User: Which surface of the target does this antibody Fv cover? The target is the aspartate carbamoyltransferase catalytic chain from Burkholderiaceae, possibly just one domain.
Target: MTTTKRIVQTQQDFLLAAMATLGMTQTEFAKRLSVADKTLEKWLAPTGGADFTALPDVVWTFVREILAWSEKKG
Starting binder: VH: EVQLVESGGGLVQPGRSLRLSCAASGFEFKYATLHWVRQVPGKGLEWVSGIKPYGRIIGYVKSVKGRFTISRDNAKNSLYLQMNSLRAEDTALYYCVKAMLTFDGTQYLDSWGQGTLVTVSS VL: DIQMTQSPSTLSASVGDRVTITCRASQSIYDDLAWYQQKPGKAPKFLIYKASRLYRGTPSRFSGSGDGTEFSLTISSLQPDDFATYYCLEAYTEFYTFGQGTKVEIK

A model of the two together, with the target as the first chain:
């Protein structure tokens, strides 16, 4: 028996889902991440496009930590 | 607060069409992944379809593929389900549902509307 | 396709009882499992995610356990508000499969 995770997330899907979950606009999320609005725009740009920039591993981790913090009772 | 309000349900004859709507508020709709989940009276819950923020369709449950179309209008904060060639088996309460991303990357169905009832009967 | 099987289908219990509901997946879903509570005429209410984590607002008498294929939901001391139908959900896929439900009834 083979187990296979079927969910595939692009960096764009991940970032959009994070914004939706945290209830933040794109500008608010860029501020939370301490990056320029344009930096977040490049991370959200279509993969393979001229404006695309790969999401750094440290940012993946940082967004996961923000989500974990939000899930705890404040 | 998150609100999801479904409408467009009703009594229809087999073979007819119906369009469901879901009006959303209290979150950034354009960034959310949305789903339709249905519940046949006296039975459990069944995922029907889902759609990602850019309008990329996740898919459809096998029994509705080719007959139902999910869509969204981000300007109106609205999710839709176009249901064609309706069958008695499609009789159910249809819920509009929002996904939540958790820290480990898994998405769960956290916010549900009240549902809109579709009855397909002669 | 992943199949989710709950047991029992119906459970009769009294206020104060310890209640355990089980859910079994046809293949490993790791800990990508949620529990929902539904009362008649109401939408399902999100209780537990990641097999064991309480969603915000879920009473502490609820707990979840398991990973892989075997999962359980436990209510440590059943309250009147807890008579409802409970569903497990696999979130391992984007196609979400629910268990068939377990109805918890008085007596």
């Amino acid at each position: 028996m083979t187990t296979t995770k079927r969910i595939v997330q692009t960096q764009q899907d991940f970032l959009l889902a994070a914004m939706a979950t945290l209830g933040m606009t794109q500008t608010e999320f860029a501020k939370r991440l301490s990056v320029a609005d344009k930096t977040l725009e490049k991370w959200l740009a279509p993969t393979g496009g001229a404006d695309f920039t790969a999401l750094p591993d440290v940012v993946w981790t940082f967004v996961r930590e923000i989500l974990a913090w939000s899930e705890k009772k404040g | 607060e998150v609100q999801l309000v479904e409408s467009g349900g009703g009594l229809v004859q087999p073979g007819r069409s119906l369009r469901l709507s879901c009006a959303a508020s209290g979150f950034e709709f354009k960034y959310a992944t949305l789903h339709w989940v249905r519940q046949v009276p006296g039975k459990g819950l069944e995922w029907v379809s889902g759609i990602k923020p850019y309008g990329r369709i996740i898919g459809y449950v096998k029994s509705v593929k080719g007959r139902f179309t999910i869509s969204r209008d981000n300007a109106k904060n609205s999710l839709y389900l176009q249901m064609n060639s309706l069958r008695a088996e499609d009789t159910a309460l249809y819920y509009c549902v929002k996904a939540m991303l958790t820290f480990d990357g898994t998405q769960y169905l956290d916010s549900w509307g009240q549902g809109t009832l579709v009855t397909v009967s002669s | 396709d992943i199949q989710m099987t709950q047991s029992p289908s119906t459970l009769s219990a009294s206020v104060g009882d310890r209640v355990t509901i089980t859910c079994r997946a046809s293949q490993s879903i790791y800990d990508d499992l949620a529990w929902y509570q539904q009362k008649p005429g109401k939408a399902p209410k999100f209780l537990i995610y990641k097999a064991s984590r309480l969603y915000r607002g879920t009473p502490s008498r609820f707990s979840g356990s398991g990973d892989g294929t075997e999962f359980s939901l436990t209510i440590s001391s059943l309250q009147p508000d807890d008579f409802a139908t409970y569903y497990c959900l696999e979130a391992y896929t984007e196609f979400y499969t629910f268990g068939q439900g377990t109805k918890v009834e008085i007596k």

Advisor: Mainly two helical stretches, around D13 to T21 and L67 to E71, plus neighbouring loops and the N-terminal tail. Binder residues carry VH or VL and are numbered sequentially along each chain; the others belong to the target. All structures and outcomes here are model predictions, not measurements. Each step is compared with the parent, the best design so far.

User: I'm thinking about VH Y31F/A32W with VL E94Y. Worth it?

Advisor: Probably not; binding is predicted to fall sharply. In the parent, VH Y31 lies against target L16, M19, A20 and T25, while VH A32 grazes A20. The variant has no reliable pose. Tryptophan may be too bulky for an alanine's place, but no substitution is isolated.

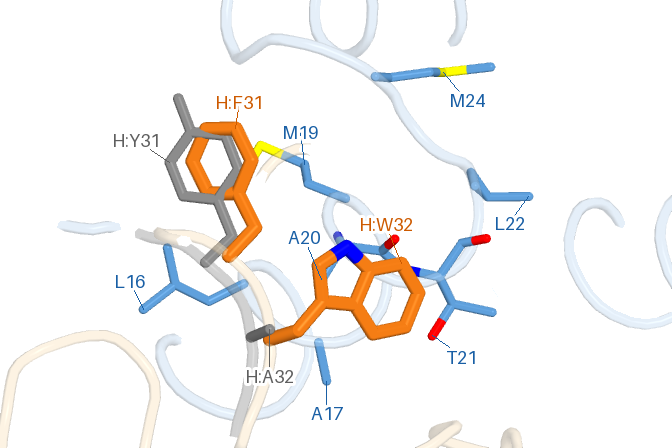
VH Y31F/A32W overlaid on the parent's pose near target L16, M19 and A20, with old side chains gray, new ones orange and target residues blue. The close-ups each come from a single predicted structure, whose polar contacts are dashed; some don't hold up in repeat predictions, and the text doesn't count them.

User: Predict the outcome of VH F103Y/T106S with VL T93S on complex formation.

Advisor: It is predicted to be essentially unaffected, so the parent stays. VH Y103 keeps the phenylalanine's contacts with target L67, A68 and E71 and adds R64. The pose shifts, and VL D32 trades its salt bridge from K5 to R6.

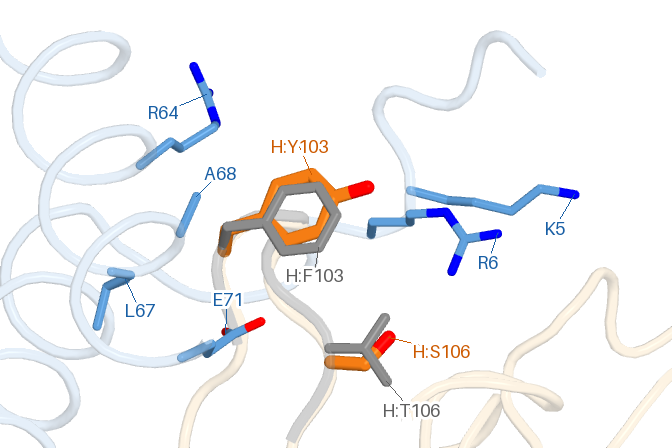
VH F103Y/T106S with target K5, R6, R64, L67, A68 and E71.

User: Does VH Y54L cost us anything in binding?

Advisor: Yes, a loss is predicted. Leucine still touches target L16, adds Q12 and makes a backbone hydrogen bond to D13, while VH E28 loses its packing against T25. These contacts don't clearly explain the decline.

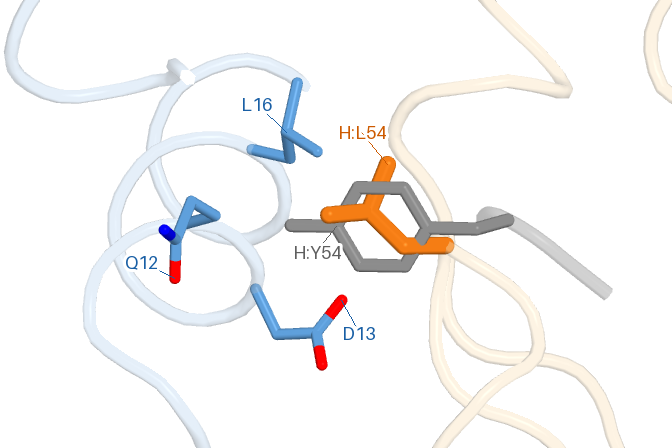
VH Y54L with target Q12, D13 and L16.

User: With VH K52S/L101E and VL Y30M, is binding tightened or loosened?

Advisor: Greatly loosened, the prediction suggests, and no dependable pose emerges. Serine cannot keep the salt bridge from VH K52 to target D13, and glutamate brings charge where VH L101 meets nonpolar F14, A17, A18 and L67. Either could be costly.

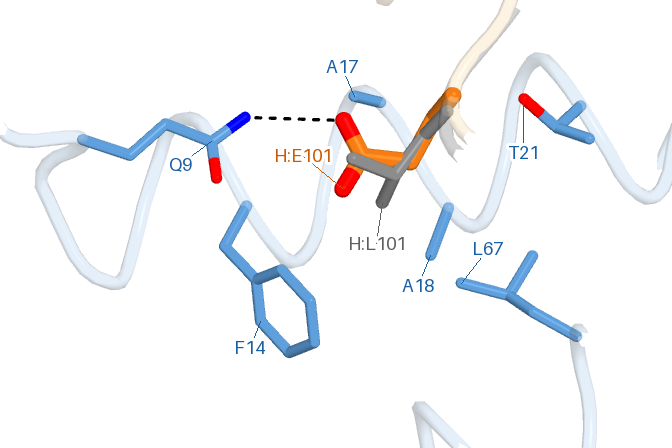
VH L101E with target F14, A17, A18 and L67.

User: Is VH L101I worth making?

Advisor: Probably, yes. A large gain in binding is predicted, and this becomes the parent. Isoleucine gives up target A18 but keeps F14, A17, L67 and the backbone hydrogen bond to T21. Packing appears between VH K52 and D13, VH M100 and T21, and VL Y92 and R6. Branching nearer the backbone may fit this hydrophobic patch better and settle the surrounding loops.

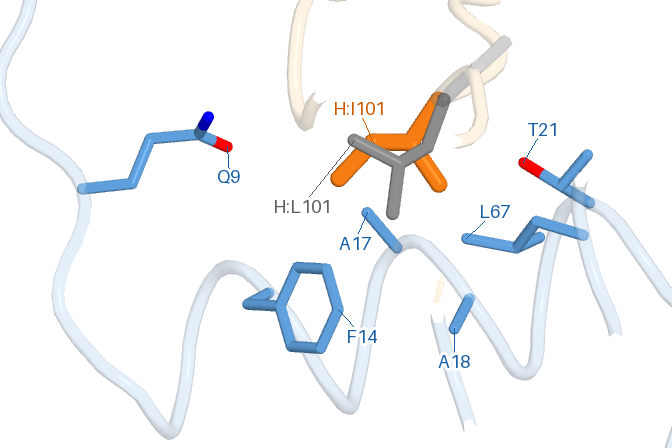
VH L101I with target F14, A17, A18, T21 and L67.

User: What would VH E28D/Y54W/F103Y do to complex formation?

Advisor: It is predicted to be disfavoured. VH W54 extends from target L16 to Q12 and L44, and VH Y103 adds a backbone hydrogen bond to R64 but stops packing against E71. The shorter VH D28 brushes only T25. No single cause stands out.

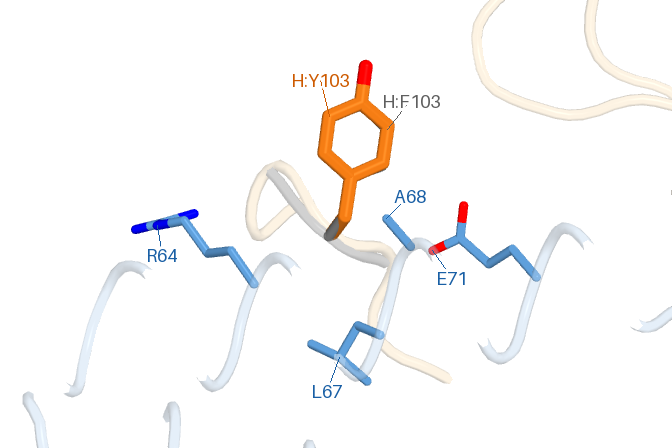
VH F103Y with target R64, L67, A68 and E71.

User: Is there a binding cost to VH I101T/F103W with VL T93Y?

Advisor: Yes, a heavy one is predicted. VH T101 loses target F14, and VH M100 comes off T21, although VH W103 reaches R64 and VL Y93 meets T4 and K5. A smaller, polar residue on the hydrophobic patch is a plausible cause, though unproven.

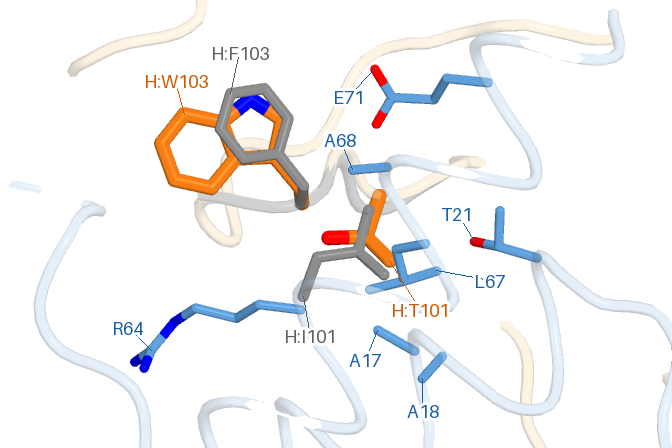
VH I101T/F103W with target A17, T21, R64, L67 and E71.

User: Does VH Q107N with VL D32N/T93S tighten or loosen binding?

Advisor: It loosens it, by the look of the model. The shorter VH N107 loses the hydrogen bond to target Q9, and neutral VL N32 loses the salt bridge to R6. VL Y92 also leaves R6, suggesting a weaker hold on the tail.

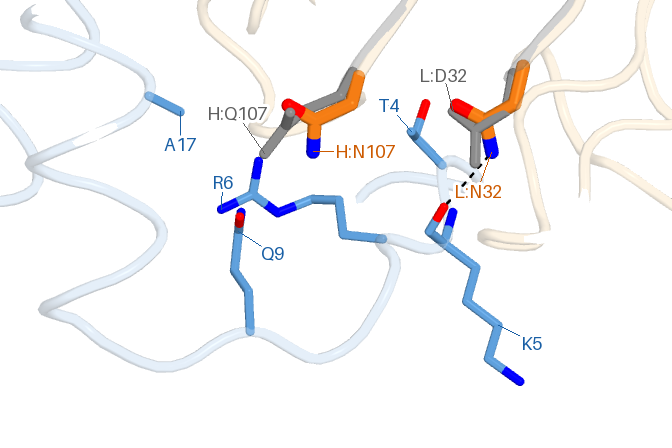
VH Q107N and VL D32N with target K5, R6 and Q9.

User: How about VH I57V/I101L with VL D32N?

Advisor: Probably not worth it; predicted binding drops steeply. VH L101 regains target A18, but VH M100 leaves T21. VL N32 swaps the R6 salt bridge for a hydrogen bond to the T4 backbone, and VH 57 stays clear of the target. Undoing the isoleucine gain likely contributes.

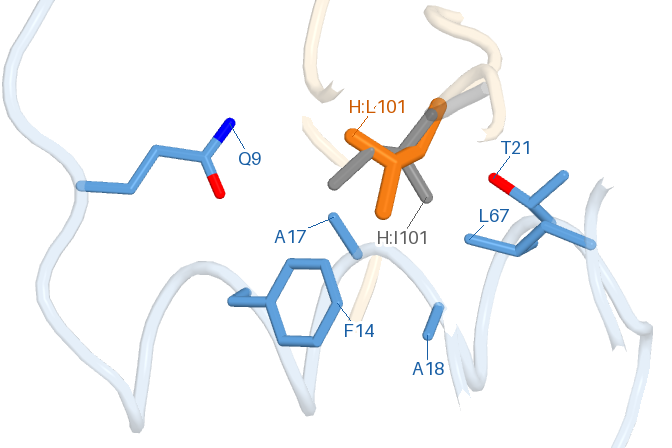
VH I101L with target F14, A17, A18 and L67.

User: Predict the effect of VH Y31L/Y54F/T102K on complex formation.

Advisor: It is predicted to be strongly disfavoured, with no trustworthy pose. The substitutions remove the ring covering target L16, M19 and A20, trim a hydroxyl from another ring on L16, and replace the threonine against E71. Lysine might seem to suit that glutamate, but its own effect is unknown.

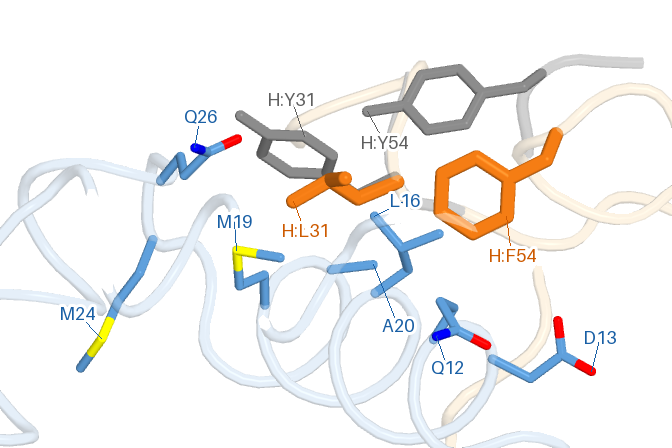
VH Y31L/Y54F overlaid on the parent's pose near target L16, M19 and A20.

User: Do we give up any binding with VH A32W/Q107I and VL R56S?

Advisor: Yes, a great deal in the prediction, and the pose is unresolved. In the parent, VH Q107 hydrogen-bonds to target Q9 and VL R56 rests on G74. Both variants containing VH A32W lack a reliable pose, hinting at too little room beside A20.

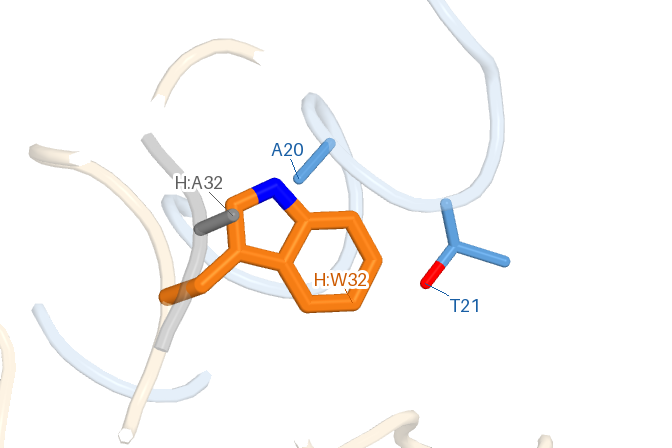
VH A32W with target A20 and T21.

User: Tighter or looser with VH K52L/Y54F and VL T93V?

Advisor: Much looser, as modelled. VH F54 keeps target L16 and adds Q12, and VL V93 meets T3. But VH L52 only skims D13, without the salt bridge, and VL Y92 leaves R6. Losing the charge pair may matter, since leucine offers a carboxylate no partner.

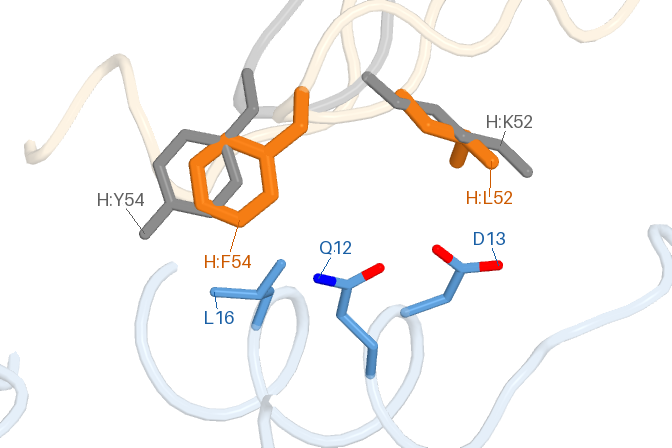
VH K52L/Y54F with target Q12, D13 and L16.

User: Would VH K98E with VL D32Q/R56Y be worthwhile?

Advisor: Probably not; a severe fall in binding is expected. The substitutions reverse a charge near target A20, remove the acid paired with R6 and replace the arginine on G74. Without a credible pose, their effects cannot be separated.

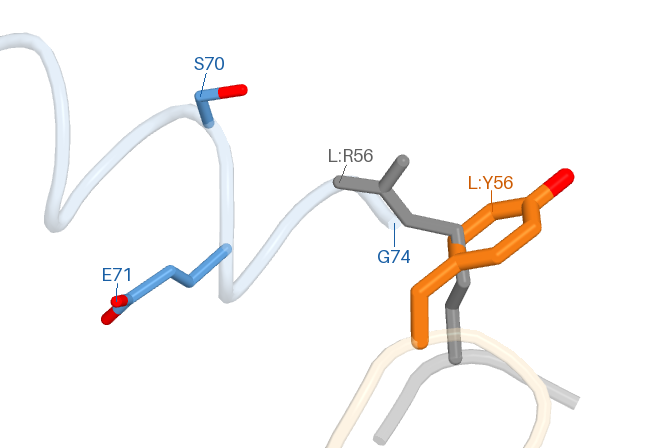
VL R56Y with target S70, E71 and G74.

User: How does VH I101G affect complex formation?

Advisor: It is predicted to be heavily disfavoured. The backbone hydrogen bond to target T21 survives, but packing against F14, A17 and L67 disappears. This lone substitution shows that the isoleucine matters, probably by burying that patch, and perhaps by stiffening the loop.

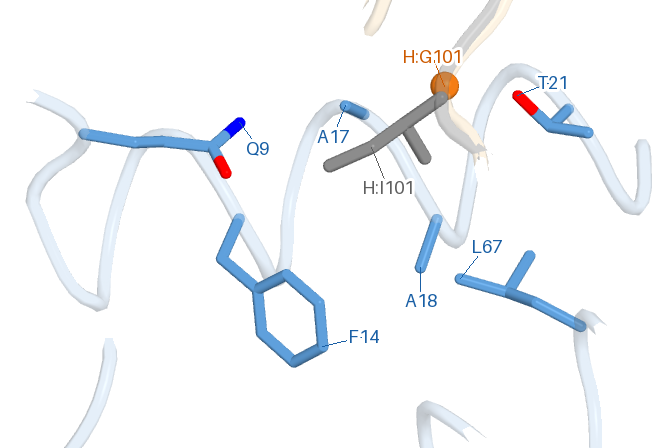
VH I101G with target F14, A17, T21 and L67.

User: Does VH E28Q/M100F/T106S cost any binding?

Advisor: Yes, predicted binding declines. VH Q28 settles against target T25, and VH F100 reaches E71 as well as T21. VH T102 switches from packing against E71 to hydrogen bonding with it, and VL E94 leaves I7. The ring may disturb its neighbours, but that is uncertain.

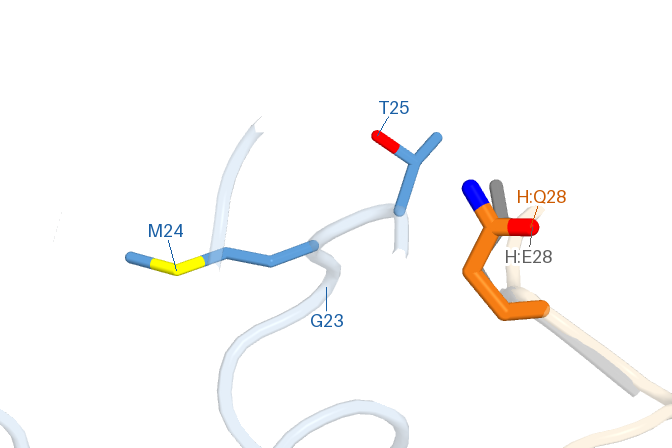
VH E28Q with target G23, M24 and T25.

User: With VH E28Q/F103Y/Q107L, is binding tightened or loosened?

Advisor: Tightened, according to the model, so this is the new parent. VH Y103 shifts its packing from target E71 to R64, keeping L67, A68 and the backbone hydrogen bond to E71. VH Q28 lightly touches M24 and T25, and VH L107 gives up the Q9 hydrogen bond. The contacts don't reveal which substitution helps.

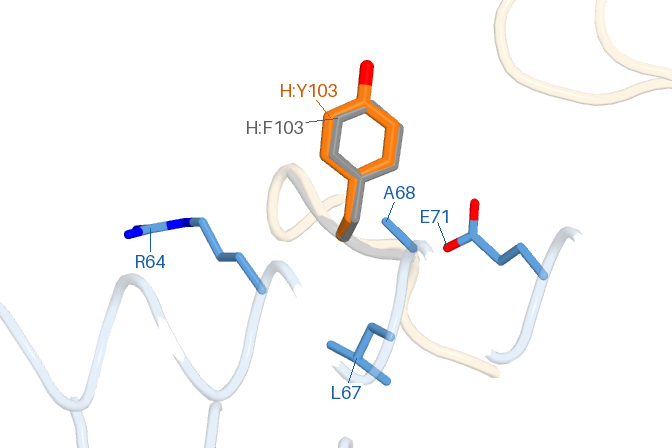
VH F103Y with target R64, L67, A68 and E71.

User: I'm considering VH P53T/I101M/T102I. Worth it?

Advisor: Probably not; binding is predicted to weaken greatly. VH T53 still meets target L16, and VH I102 still meets E71. VH M101 gains A18 but loses L67, so it no longer spans both helices. That may be the problem, though removing proline could also loosen its loop.

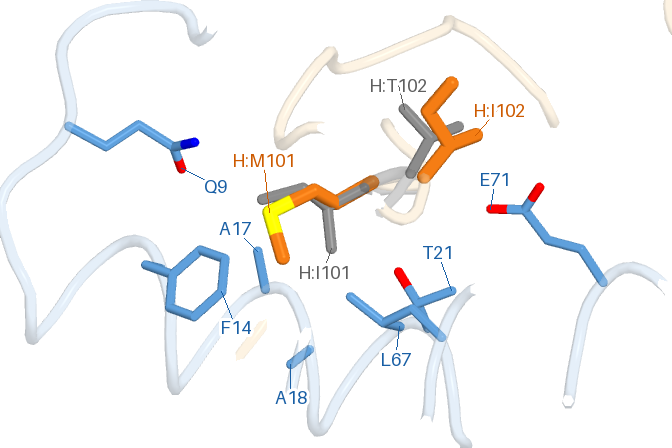
VH I101M/T102I with target F14, A17, A18, L67 and E71.

User: Predict the outcome of VH Y31F/Y54P/A99V on complex formation.

Advisor: It is predicted to be favoured, and all three substitutions are kept. VH F31 loses the hydrogen bond to the target Q26 backbone but packs against that residue, retaining L16, M19, A20 and T25. VH P54 leaves L16, and VH V99 grazes T21. Elsewhere, VH Q28 settles onto M24 and T25 and VL Q27 onto T4, while VH Y103 leaves R64. A subtle reseating may explain the gain, which cannot be credited to one substitution.

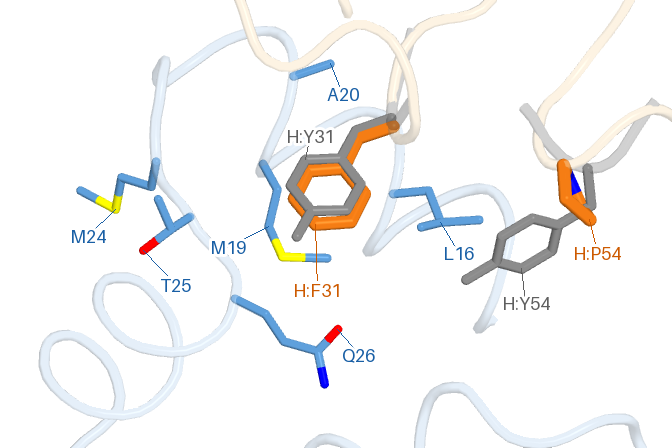
VH Y31F/Y54P with target L16, M19, A20, T25 and Q26.

User: Which design is best overall, and what does this target want?

Advisor: The best carries VH E28Q/Y31F/Y54P/A99V/L101I/F103Y/Q107L. It has a confidently modelled interface and is predicted to bind far better than the start.
Sequence: VH: EVQLVESGGGLVQPGRSLRLSCAASGFQFKFATLHWVRQVPGKGLEWVSGIKPPGRIIGYVKSVKGRFTISRDNAKNSLYLQMNSLRAEDTALYYCVKVMITYDGTLYLDSWGQGTLVTVSS VL: DIQMTQSPSTLSASVGDRVTITCRASQSIYDDLAWYQQKPGKAPKFLIYKASRLYRGTPSRFSGSGDGTEFSLTISSLQPDDFATYYCLEAYTEFYTFGQGTKVEIK

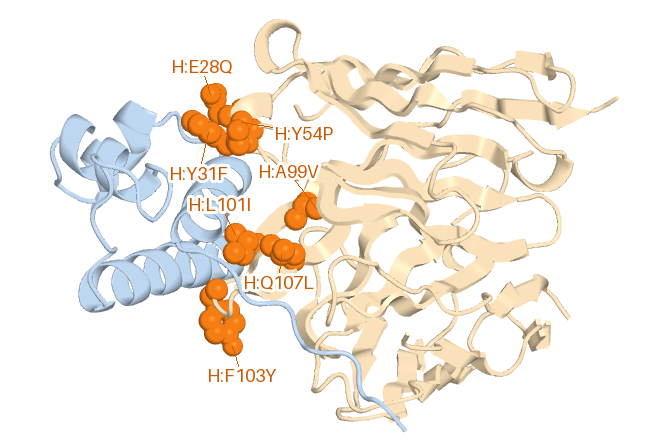
The whole final complex, with the target pale blue, the binder pale orange and side chains that differ from the start as orange spheres.

The predictions most clearly favour isoleucine at VH 101, spanning target F14, A17 and L67. Leucine and glycine do much worse there, as do combinations containing glutamate, threonine or methionine. The better designs also have an aromatic ring at VH 31 over L16, M19 and A20, and phenylalanine or tyrosine at VH 103 against L67 and A68. VH 54 need not touch the target.

Around that core, the predictions favour keeping complementary charges: VH K52 and VH R56 for target D13, and VL D32 for R6. They argue against neutralising VH 52 or VL 32 and against tryptophan at VH 32, although that evidence comes only from combined substitutions. Extra contacts alone do not ensure better predicted binding.